The problem here was a helical surface with two characters. Greasy side chains lay close to charged ones, acids and bases both, so a binder had to bury oil without stranding charge. Our target was a DUF1476 domain-containing protein from Pseudomonadota, and the binder was a nanobody, a single antibody domain that reaches out with three loops, CDR1 to CDR3.

Target sequence: MGRLFEDRERAEELLFARSEEARFLAHCNALRKLAAYAGERRGLDMQATETYAETLISLSVEGHRDAELLEQVRADIAARNDTIDASEMTAVFGRCLASAAEEMRATR

Starting binder sequence: QVQLVESGGGVVQPGRSLRLSCAASGSFSSIPWMGWYRQAPGKQRELVASISSSGGHINYADSVKGRFTISRDNSKNTMYLQMNSLKPEDTAVYYCYAIALVPVVSGGEILELYWGQGTQVTVSS

Predicted starting complex, target first:
């Protein structure tokens, strides 16, 4: 596959890429779970919940931080006259992250 | 499993255009996201463009905005990257990726990441 320098550089890039991929994928799966939680509280059907998940993931890809995403989710829940405080929202997301990590470990 | 097959790479002069295609096949419930990464020699892999299944969420790297257009045809499970006004700094291996919803043994579904083999794009005078 080419010269030794090219092989070493490719190996380093592959290791870095796999680490970032795993974090990105875990985060995407966690956001999907967060959208499902919010969808249930907001009375969304399955299709609307999937669209909401895509929205949260796209905001994350666009550079929004988790705190901003959680505040958006809280606002969306509040628009349905159902409230969740910031600490509870953070705890929910923590469970989404843990659940996503467990699922990914089980499929790998 | 999901397979991604890329096509459309090549060698072109600066200012010209290329169109990349990426066709997905295999076992999946849906493909919520597809996109392109590229990697130039000696550089980190970078996102070029991404698109959601609905087409409502499209992202571009700043370096390609206004020159590249991503689209997808869900009936063919195929994504396209139209690359106009190509520059030497666009020279890279372009990888398509897909985030697909696939079944797991436990009876649920999970998002998984799949990559194509990569296609070389070379822009030189």
């Amino acid at each position: 596959m080419g010269r030794l320098f090219e092989d070493r550089e490719r190996a380093e890039e592959l290791l870095f890429a796999r680490s970032e991929e795993a974090r990105f994928l875990a985060h995407c799966n966690a956001l999907r779970k967060l959208a499902a939680y919010a969808g249930e509280r907001r009375g969304l059907d399955m299709q609307a919940t999937e669209t909401y998940a895509e929205t949260l993931i796209s905001l994350s890809v666009e550079g929004h931080r988790d705190a901003e995403l959680l505040e958006q989710v809280r606002a969306d829940i509040a628009a349905r006259n159902d409230t969740i405080d910031a600490s509870e929202m953070t705890a929910v997301f923590g469970r989404c992250l843990a659940s996503a990590a467990e699922e990914m470990r089980a499929t790998r | 499993q999901v397979q991604l097959v890329e096509s459309g790479g090549g060698v072109v002069q600066p200012g010209r255009s290329l169109r990349l295609s990426c066709a997905a096949s295999g076992s999946f419930s849906s493909i919520p996201w597809m996109g392109w990464y590229r990697q130039a020699p000696g550089k980190q892999r970078e996102l070029v463009a991404s698109i959601s299944s609905s087409g409502g969420h499209i992202n571009y790297a700043d370096s390609v905005k206004g020159r590249f257009t991503i689209s997808r045809d869900n009936s063919k499970n195929t994504m396209y990257l139209q690359m106009n006004s190509l520059k030497p700094e666009d020279t890279a291996v372009y990888y398509c990726y897909a985030i697909a919803l696939v079944p797991v043994v436990s009876g649920g579904e999970i998002l998984e990441l799949y990559w194509g083999q990569g296609t070389q794009v070379t822009v030189s005078s």

Residue numbers simply count along each chain as shown. The structures and the outcomes alike were computed; nobody has yet checked any of these effects at the bench.

In the starting model, the binder's CDR3 did most of the work. I99, L101, I110, L111 and L113 lay along the target's F24, L25, C28, N29 and R32 and reached E21, E103 and M104, while V104 touched T107 and E112 paired with R108. CDR1 and CDR2 covered a second patch, around the target's E54 and S58. Each variant below was compared with the best sequence so far, which I will call the parent sequence.

## S53A

We began in CDR2. The binder's S53 made a hydrogen bond to the target's E54, and the change to alanine removed the hydroxyl group that could make it.

The variant was computed to be neither favorable nor unfavorable, so the parent sequence stayed as it was. A53 had only a marginal contact with E54, the modelled pose shifted, and I110 no longer rested against N29. The likely reading is that this serine's small polar contact contributed little to predicted binding.

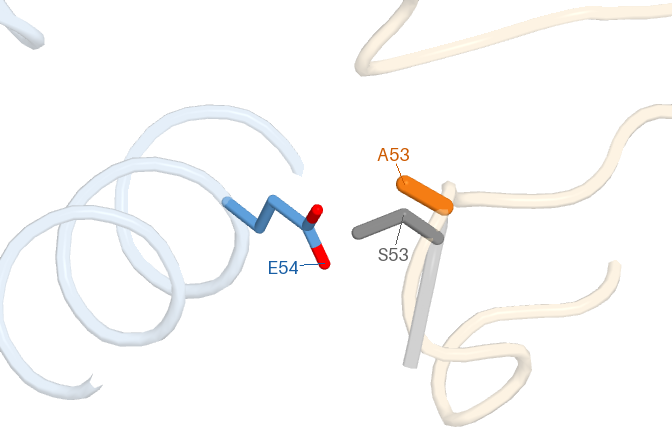
S53A beside the target's E54, with the old side chain in gray, the new one in orange and the target residue in blue. In every panel, a dashed line is a polar contact in that particular model; the text counts only contacts that most of the models share.

## S52A with I99L

Two changes came together. In CDR2, S52 sat at the edge of the interface, only just reaching the target's E54, and became alanine. In CDR3, I99 packed against the target's F24 and became leucine, an equally greasy side chain with a different shape.

The pair came out ahead in the prediction and became the new parent sequence. A52 had no lasting contact with the target, while L99 now packed against C28 instead of F24. Leucine may simply have suited this greasy patch better, but the two changes were not separated, so neither can claim the credit.

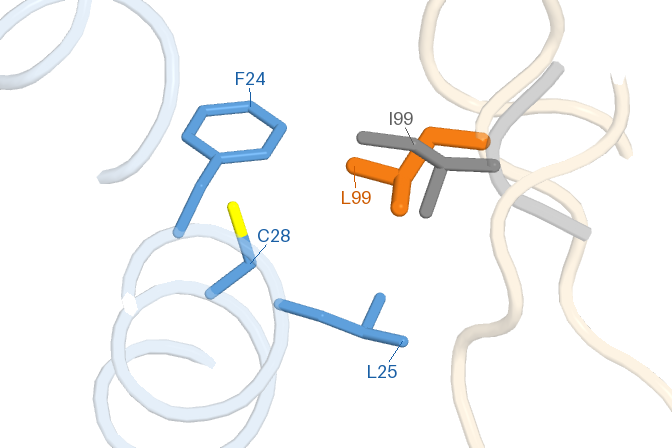
I99L, from the paired variant, near the target's F24, L25 and C28.

## I58T

I58, in CDR2, had no lasting contact with the target. Threonine is of similar bulk but carries a hydroxyl group, so this change made the position more polar.

Predicted affinity was essentially unchanged, and the parent sequence was kept. T58 did not touch the target either, which fits a position where the side chain's polarity mattered little to the interface.

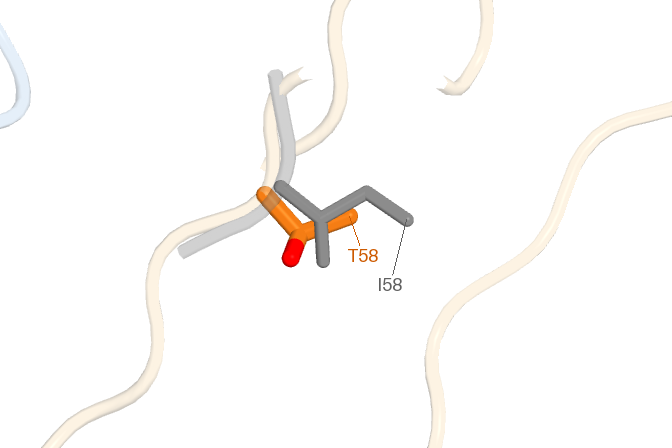
I58T in CDR2, where no target residue is close enough to be drawn.

## S29F

S29 belonged to CDR1 and also stood clear of the target. The change replaced a small polar side chain with a large aromatic one.

This variant was a better predicted binder than the parent sequence, and F29 was carried forward. The contacts do not say why: F29 still touched nothing on the target, and E109 even lost a backbone hydrogen bond to the target's R32. Any benefit was presumably indirect, and we should leave it there.

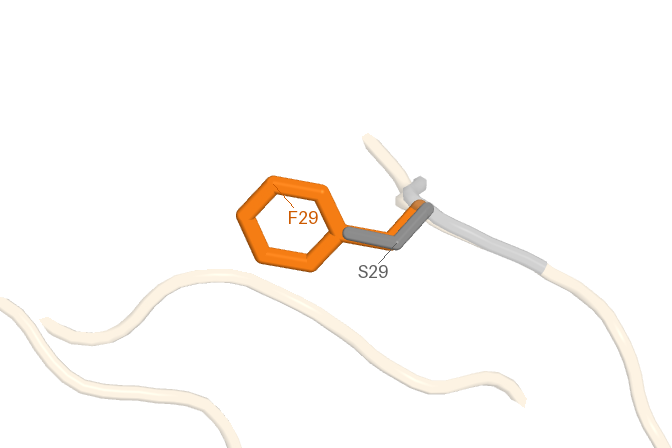
S29F in CDR1, where no target residue is close enough to be drawn.

## L99V

Back to CDR3. L99 was packed against the target's C28, and valine kept the greasy character while shortening the side chain.

The change was computed to be unfavorable, so L99 stayed. V99 rested against F24 rather than C28. Since both residues are greasy, the probable issue was size: valine is smaller and may fill this patch less well.

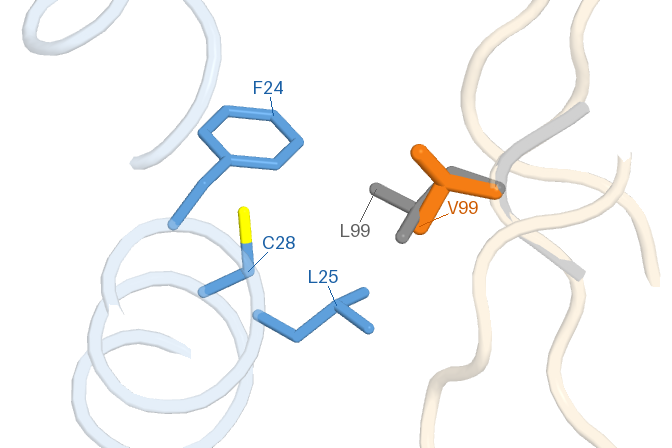
L99V near the target's F24, L25 and C28.

## E109N

E109, in CDR3, lay against the target's R32 and formed a salt bridge with it, acid to base. Asparagine is polar but uncharged.

In the prediction this variant drew level with the parent sequence, which was retained. N109 gave up the salt bridge but made a hydrogen bond to R32. That polar contact may have made up for the missing charge.

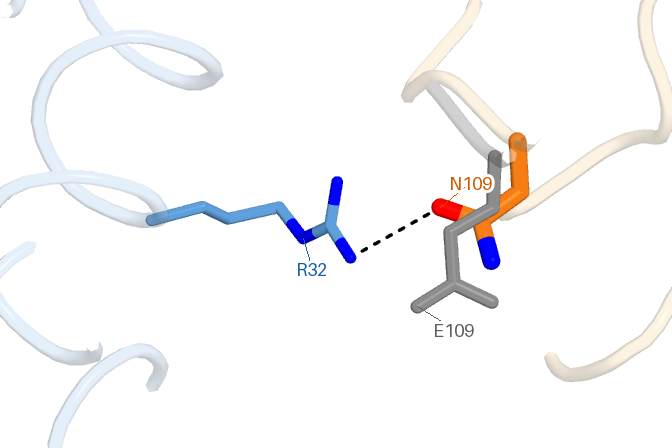
E109N facing the target's R32.

## L113I

L113, near the end of CDR3, packed against the target's E21 and L25. Isoleucine has the same number of carbons, arranged differently.

The variant came out behind in the prediction, and the parent sequence kept its leucine. Yet I113 touched the same two target residues, so the contact list does not explain the loss. A poorer fit of the branched side chain is possible, but that is a guess.

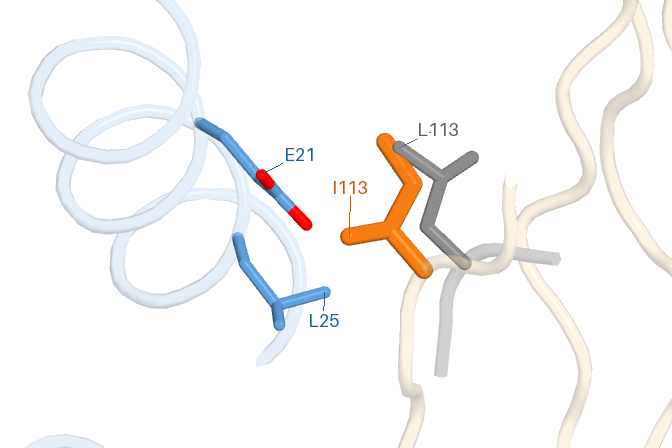
L113I against the target's E21 and L25.

## L111P

L111 sat in the middle of the CDR3 contact. Its side chain packed against the target's C28, N29 and R32, and its backbone made a hydrogen bond to N29. Proline would shrink the greasy side chain and stiffen the chain at that point.

This change was expected to reduce affinity by a large margin, and it was dropped. The model could not place the variant reliably on the target, so there are no new contacts to interpret. Proline's rigidity and smaller side chain probably both worked against the site.

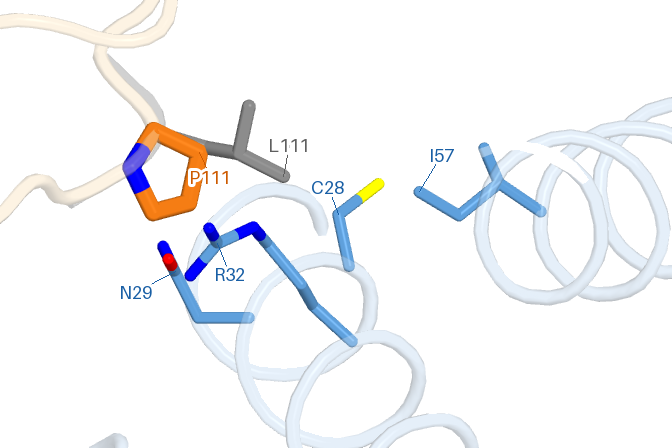
L111P laid onto the parent sequence's pose, with the target's C28, N29, R32 and I57.

## L101I

L101, also in CDR3, packed against the target's R32. The change again swapped leucine for isoleucine.

It made a poorer predicted binder, and L101 was kept. I101 still lay against R32, but nearby L99 moved its packing from C28 to F24. With size and polarity nearly constant, side-chain shape is the likeliest difference, though the contact at position 101 itself does not show it.

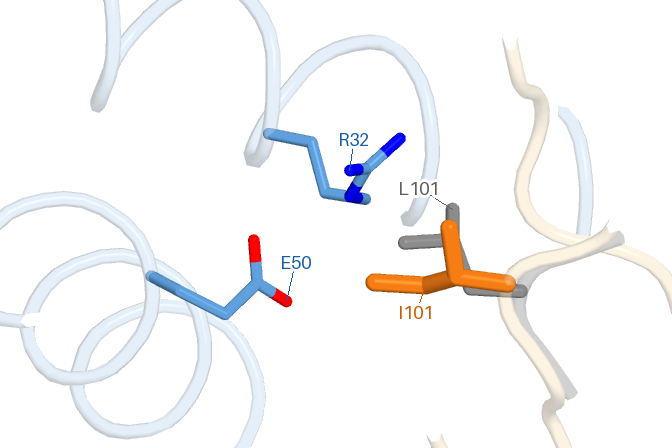
L101I near the target's R32 and E50.

## A52R

A52 in CDR2 just grazed the target's E54. Arginine brought length and a positive charge towards that acid.

Despite the apparent match of charges, the variant was computed to be unfavorable, and alanine remained. R52 did form a salt bridge with E54 and packed against it, with side-chain hydrogen bonds to T55 and to the backbone of T51. But the whole pose shifted, and L99 lost its packing on C28. Perhaps so large a side chain could be fitted here only by disturbing contacts elsewhere.

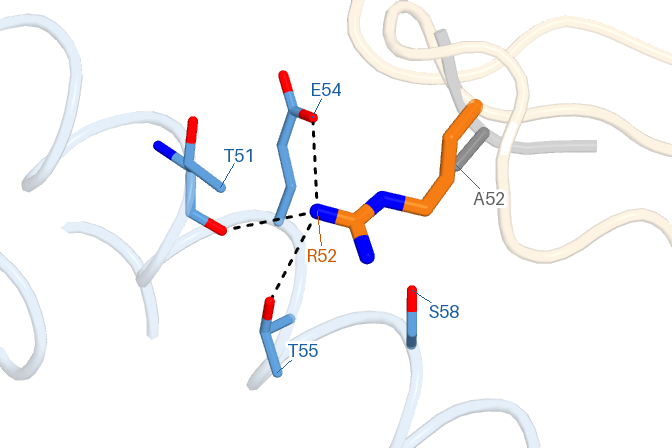
A52R near the target's T51, E54, T55 and S58.

## I110V

I110, in CDR3, packed against the target's E103 and M104. Valine is equally greasy but one carbon shorter.

The variant fell behind the parent sequence in the prediction, so I110 stayed. V110 made only faint contacts, with N29, E103 and T107, and the framework residue W115 no longer packed on E21. The smaller side chain probably left this part of the target less well covered.

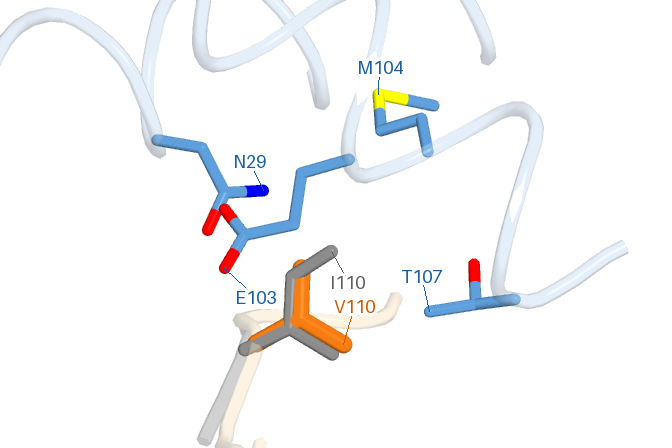
I110V near the target's N29, E103, M104 and T107.

## N59T with L99Y

This variant paired two loops. N59, in CDR2, lightly touched the target's V61 and E62 and became threonine. L99, in CDR3, packed against C28 and became tyrosine, which is larger, aromatic and partly polar.

Together the changes were expected to reduce affinity strongly, and neither was carried forward. No dependable placement emerged for the variant, so its contacts cannot be read. Tyrosine's bulk may have been hard to accommodate in the greasy patch, but the share of each change is unknown.

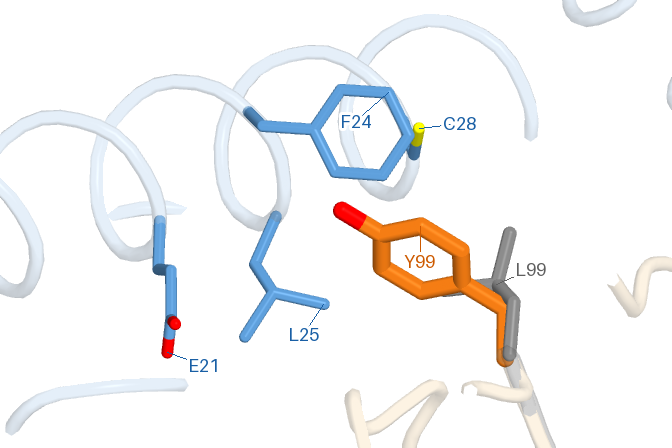
L99Y, from the paired variant, laid onto the parent sequence's pose with the target's E21, F24, L25 and C28.

## W33I

W33, in CDR1, packed its broad aromatic side chain against the target's S58. Isoleucine is greasy too, but much smaller and not aromatic.

The variant was a far better predicted binder, and I33 joined the parent sequence. I33 packed against both I57 and S58, and neighboring P32 now rested against E54, although W115 lost its packing on E21. A compact greasy side chain probably let CDR1 settle more closely on this patch.

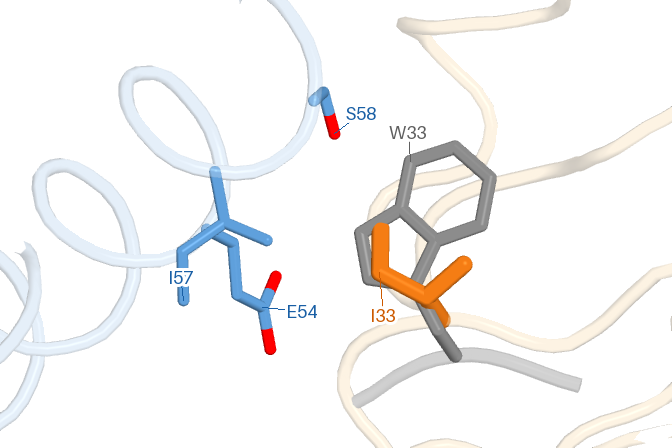
W33I near the target's E54, I57 and S58.

## I33Q with L113F

Two positions changed at once. I33, which packed against the target's I57 and S58, became the polar glutamine. L113, which packed against E21 and L25, became the larger, aromatic phenylalanine.

The pair came out behind in the prediction, so both original residues stayed. Q33 exchanged greasy packing for a hydrogen bond to S58, while F113 kept its contacts and added F24. Glutamine's polarity may have been a poor match beside I57, but nothing here isolates it from the change at 113.

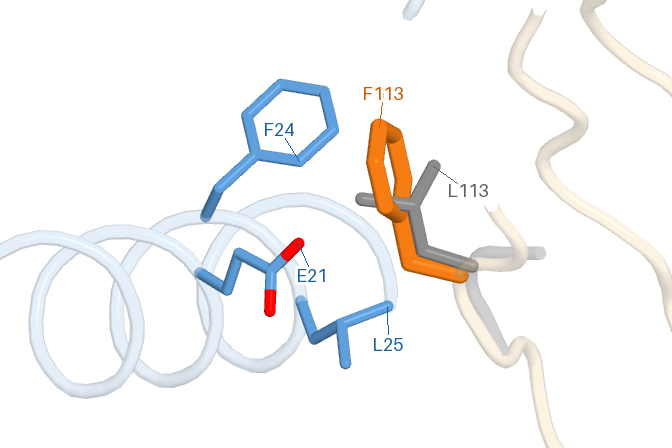
L113F, from the paired variant, against the target's E21, F24 and L25.

## L101Q

We returned to L101, still packed against the target's R32. Glutamine is similar in length but polar.

Predicted binding was much worse, and leucine was kept. Q101 had only slight contact with R32 and E50, and E109 stopped packing on R32. H57 gained packing on L59 and a hydrogen bond to E62, evidently without making up the difference. The likely reason is the loss of a greasy side chain at this point.

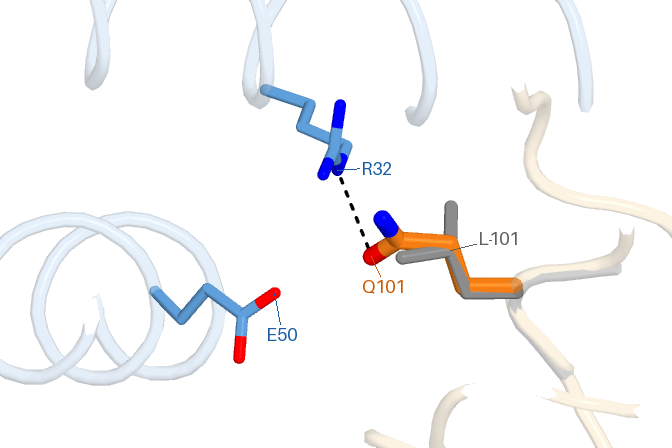
L101Q near the target's R32 and E50.

## S53R

In CDR2, S53 still made its hydrogen bond to the target's E54. Arginine replaced that small polar group with a long, positively charged one.

This change was expected to enhance affinity, and R53 entered the parent sequence. It formed a salt bridge with E54. Opposite charges are the natural explanation, and here, unlike at position 52, the arginine came without a recorded loss of contacts elsewhere.

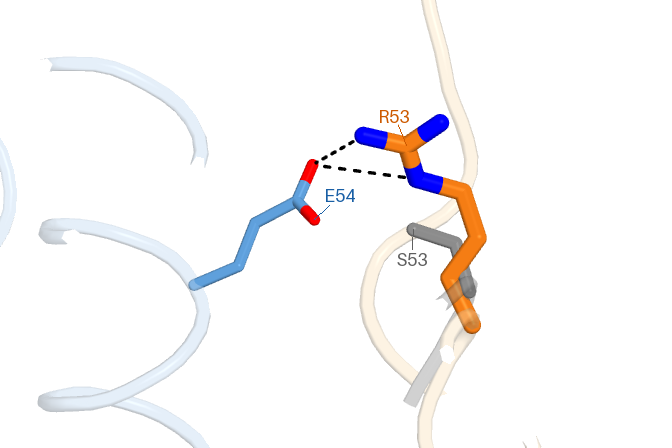
S53R facing the target's E54.

## I33T with L99R

Here two greasy contacts were changed together. I33, packed on the target's S58, became the smaller, more polar threonine. L99, packed on C28, became the long, charged arginine.

The variant was a far poorer predicted binder, and the parent sequence stood. Its position on the target could not be modelled with confidence, so no new contacts can be trusted. Putting polarity and charge where greasy side chains had been is the probable fault, though the two effects cannot be divided.

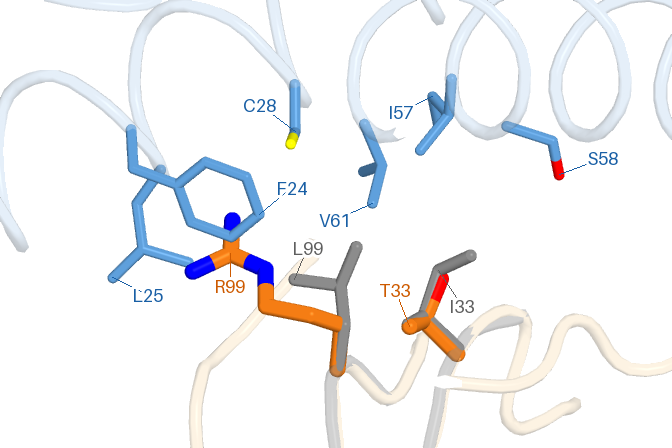
I33T and L99R laid onto the parent sequence's pose, with the target's F24, L25, C28, I57, S58 and V61.

## The sequence we ended with

The overall best was therefore the S53R variant, which also carried S29F, W33I, S52A and I99L. It was predicted to bind far better than the starting design, with a confidently modelled interface.

Final binder sequence: QVQLVESGGGVVQPGRSLRLSCAASGSFFSIPIMGWYRQAPGKQRELVASIARSGGHINYADSVKGRFTISRDNSKNTMYLQMNSLKPEDTAVYYCYALALVPVVSGGEILELYWGQGTQVTVSS

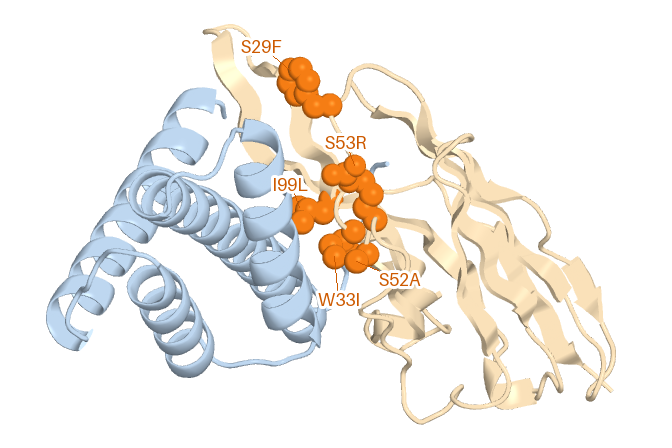
The whole final complex, with the target in pale blue, the binder in pale orange and the side chains that differ from the start as orange spheres.

## What this target wants from a binder

The predictions favor a greasy CDR3 core. Leucine did best at 101, 111 and 113, and isoleucine beat valine at 110. At 99, leucine beat valine; its advantage over isoleucine came only alongside S52A. These side chains cover the target from E21 through R32 and on to E103 and M104. The predictions speak against polarity at 101 and proline at 111. Tyrosine or arginine at 99 looks unpromising, though each was tried only with a second change.

In CDR1, position 33 favors a compact greasy residue against S58: isoleucine far outdid tryptophan, and the polar replacements fared badly in paired variants. Phenylalanine at 29 helped for reasons the contacts do not reveal.

Charge is worth placing with care. The target's E54 favored arginine from position 53 but not from 52, so a salt bridge alone did not guarantee a gain. Facing R32, position 109 accepted either glutamate or asparagine. E112 kept its salt bridge with R108, but it was never varied, so its importance remains open.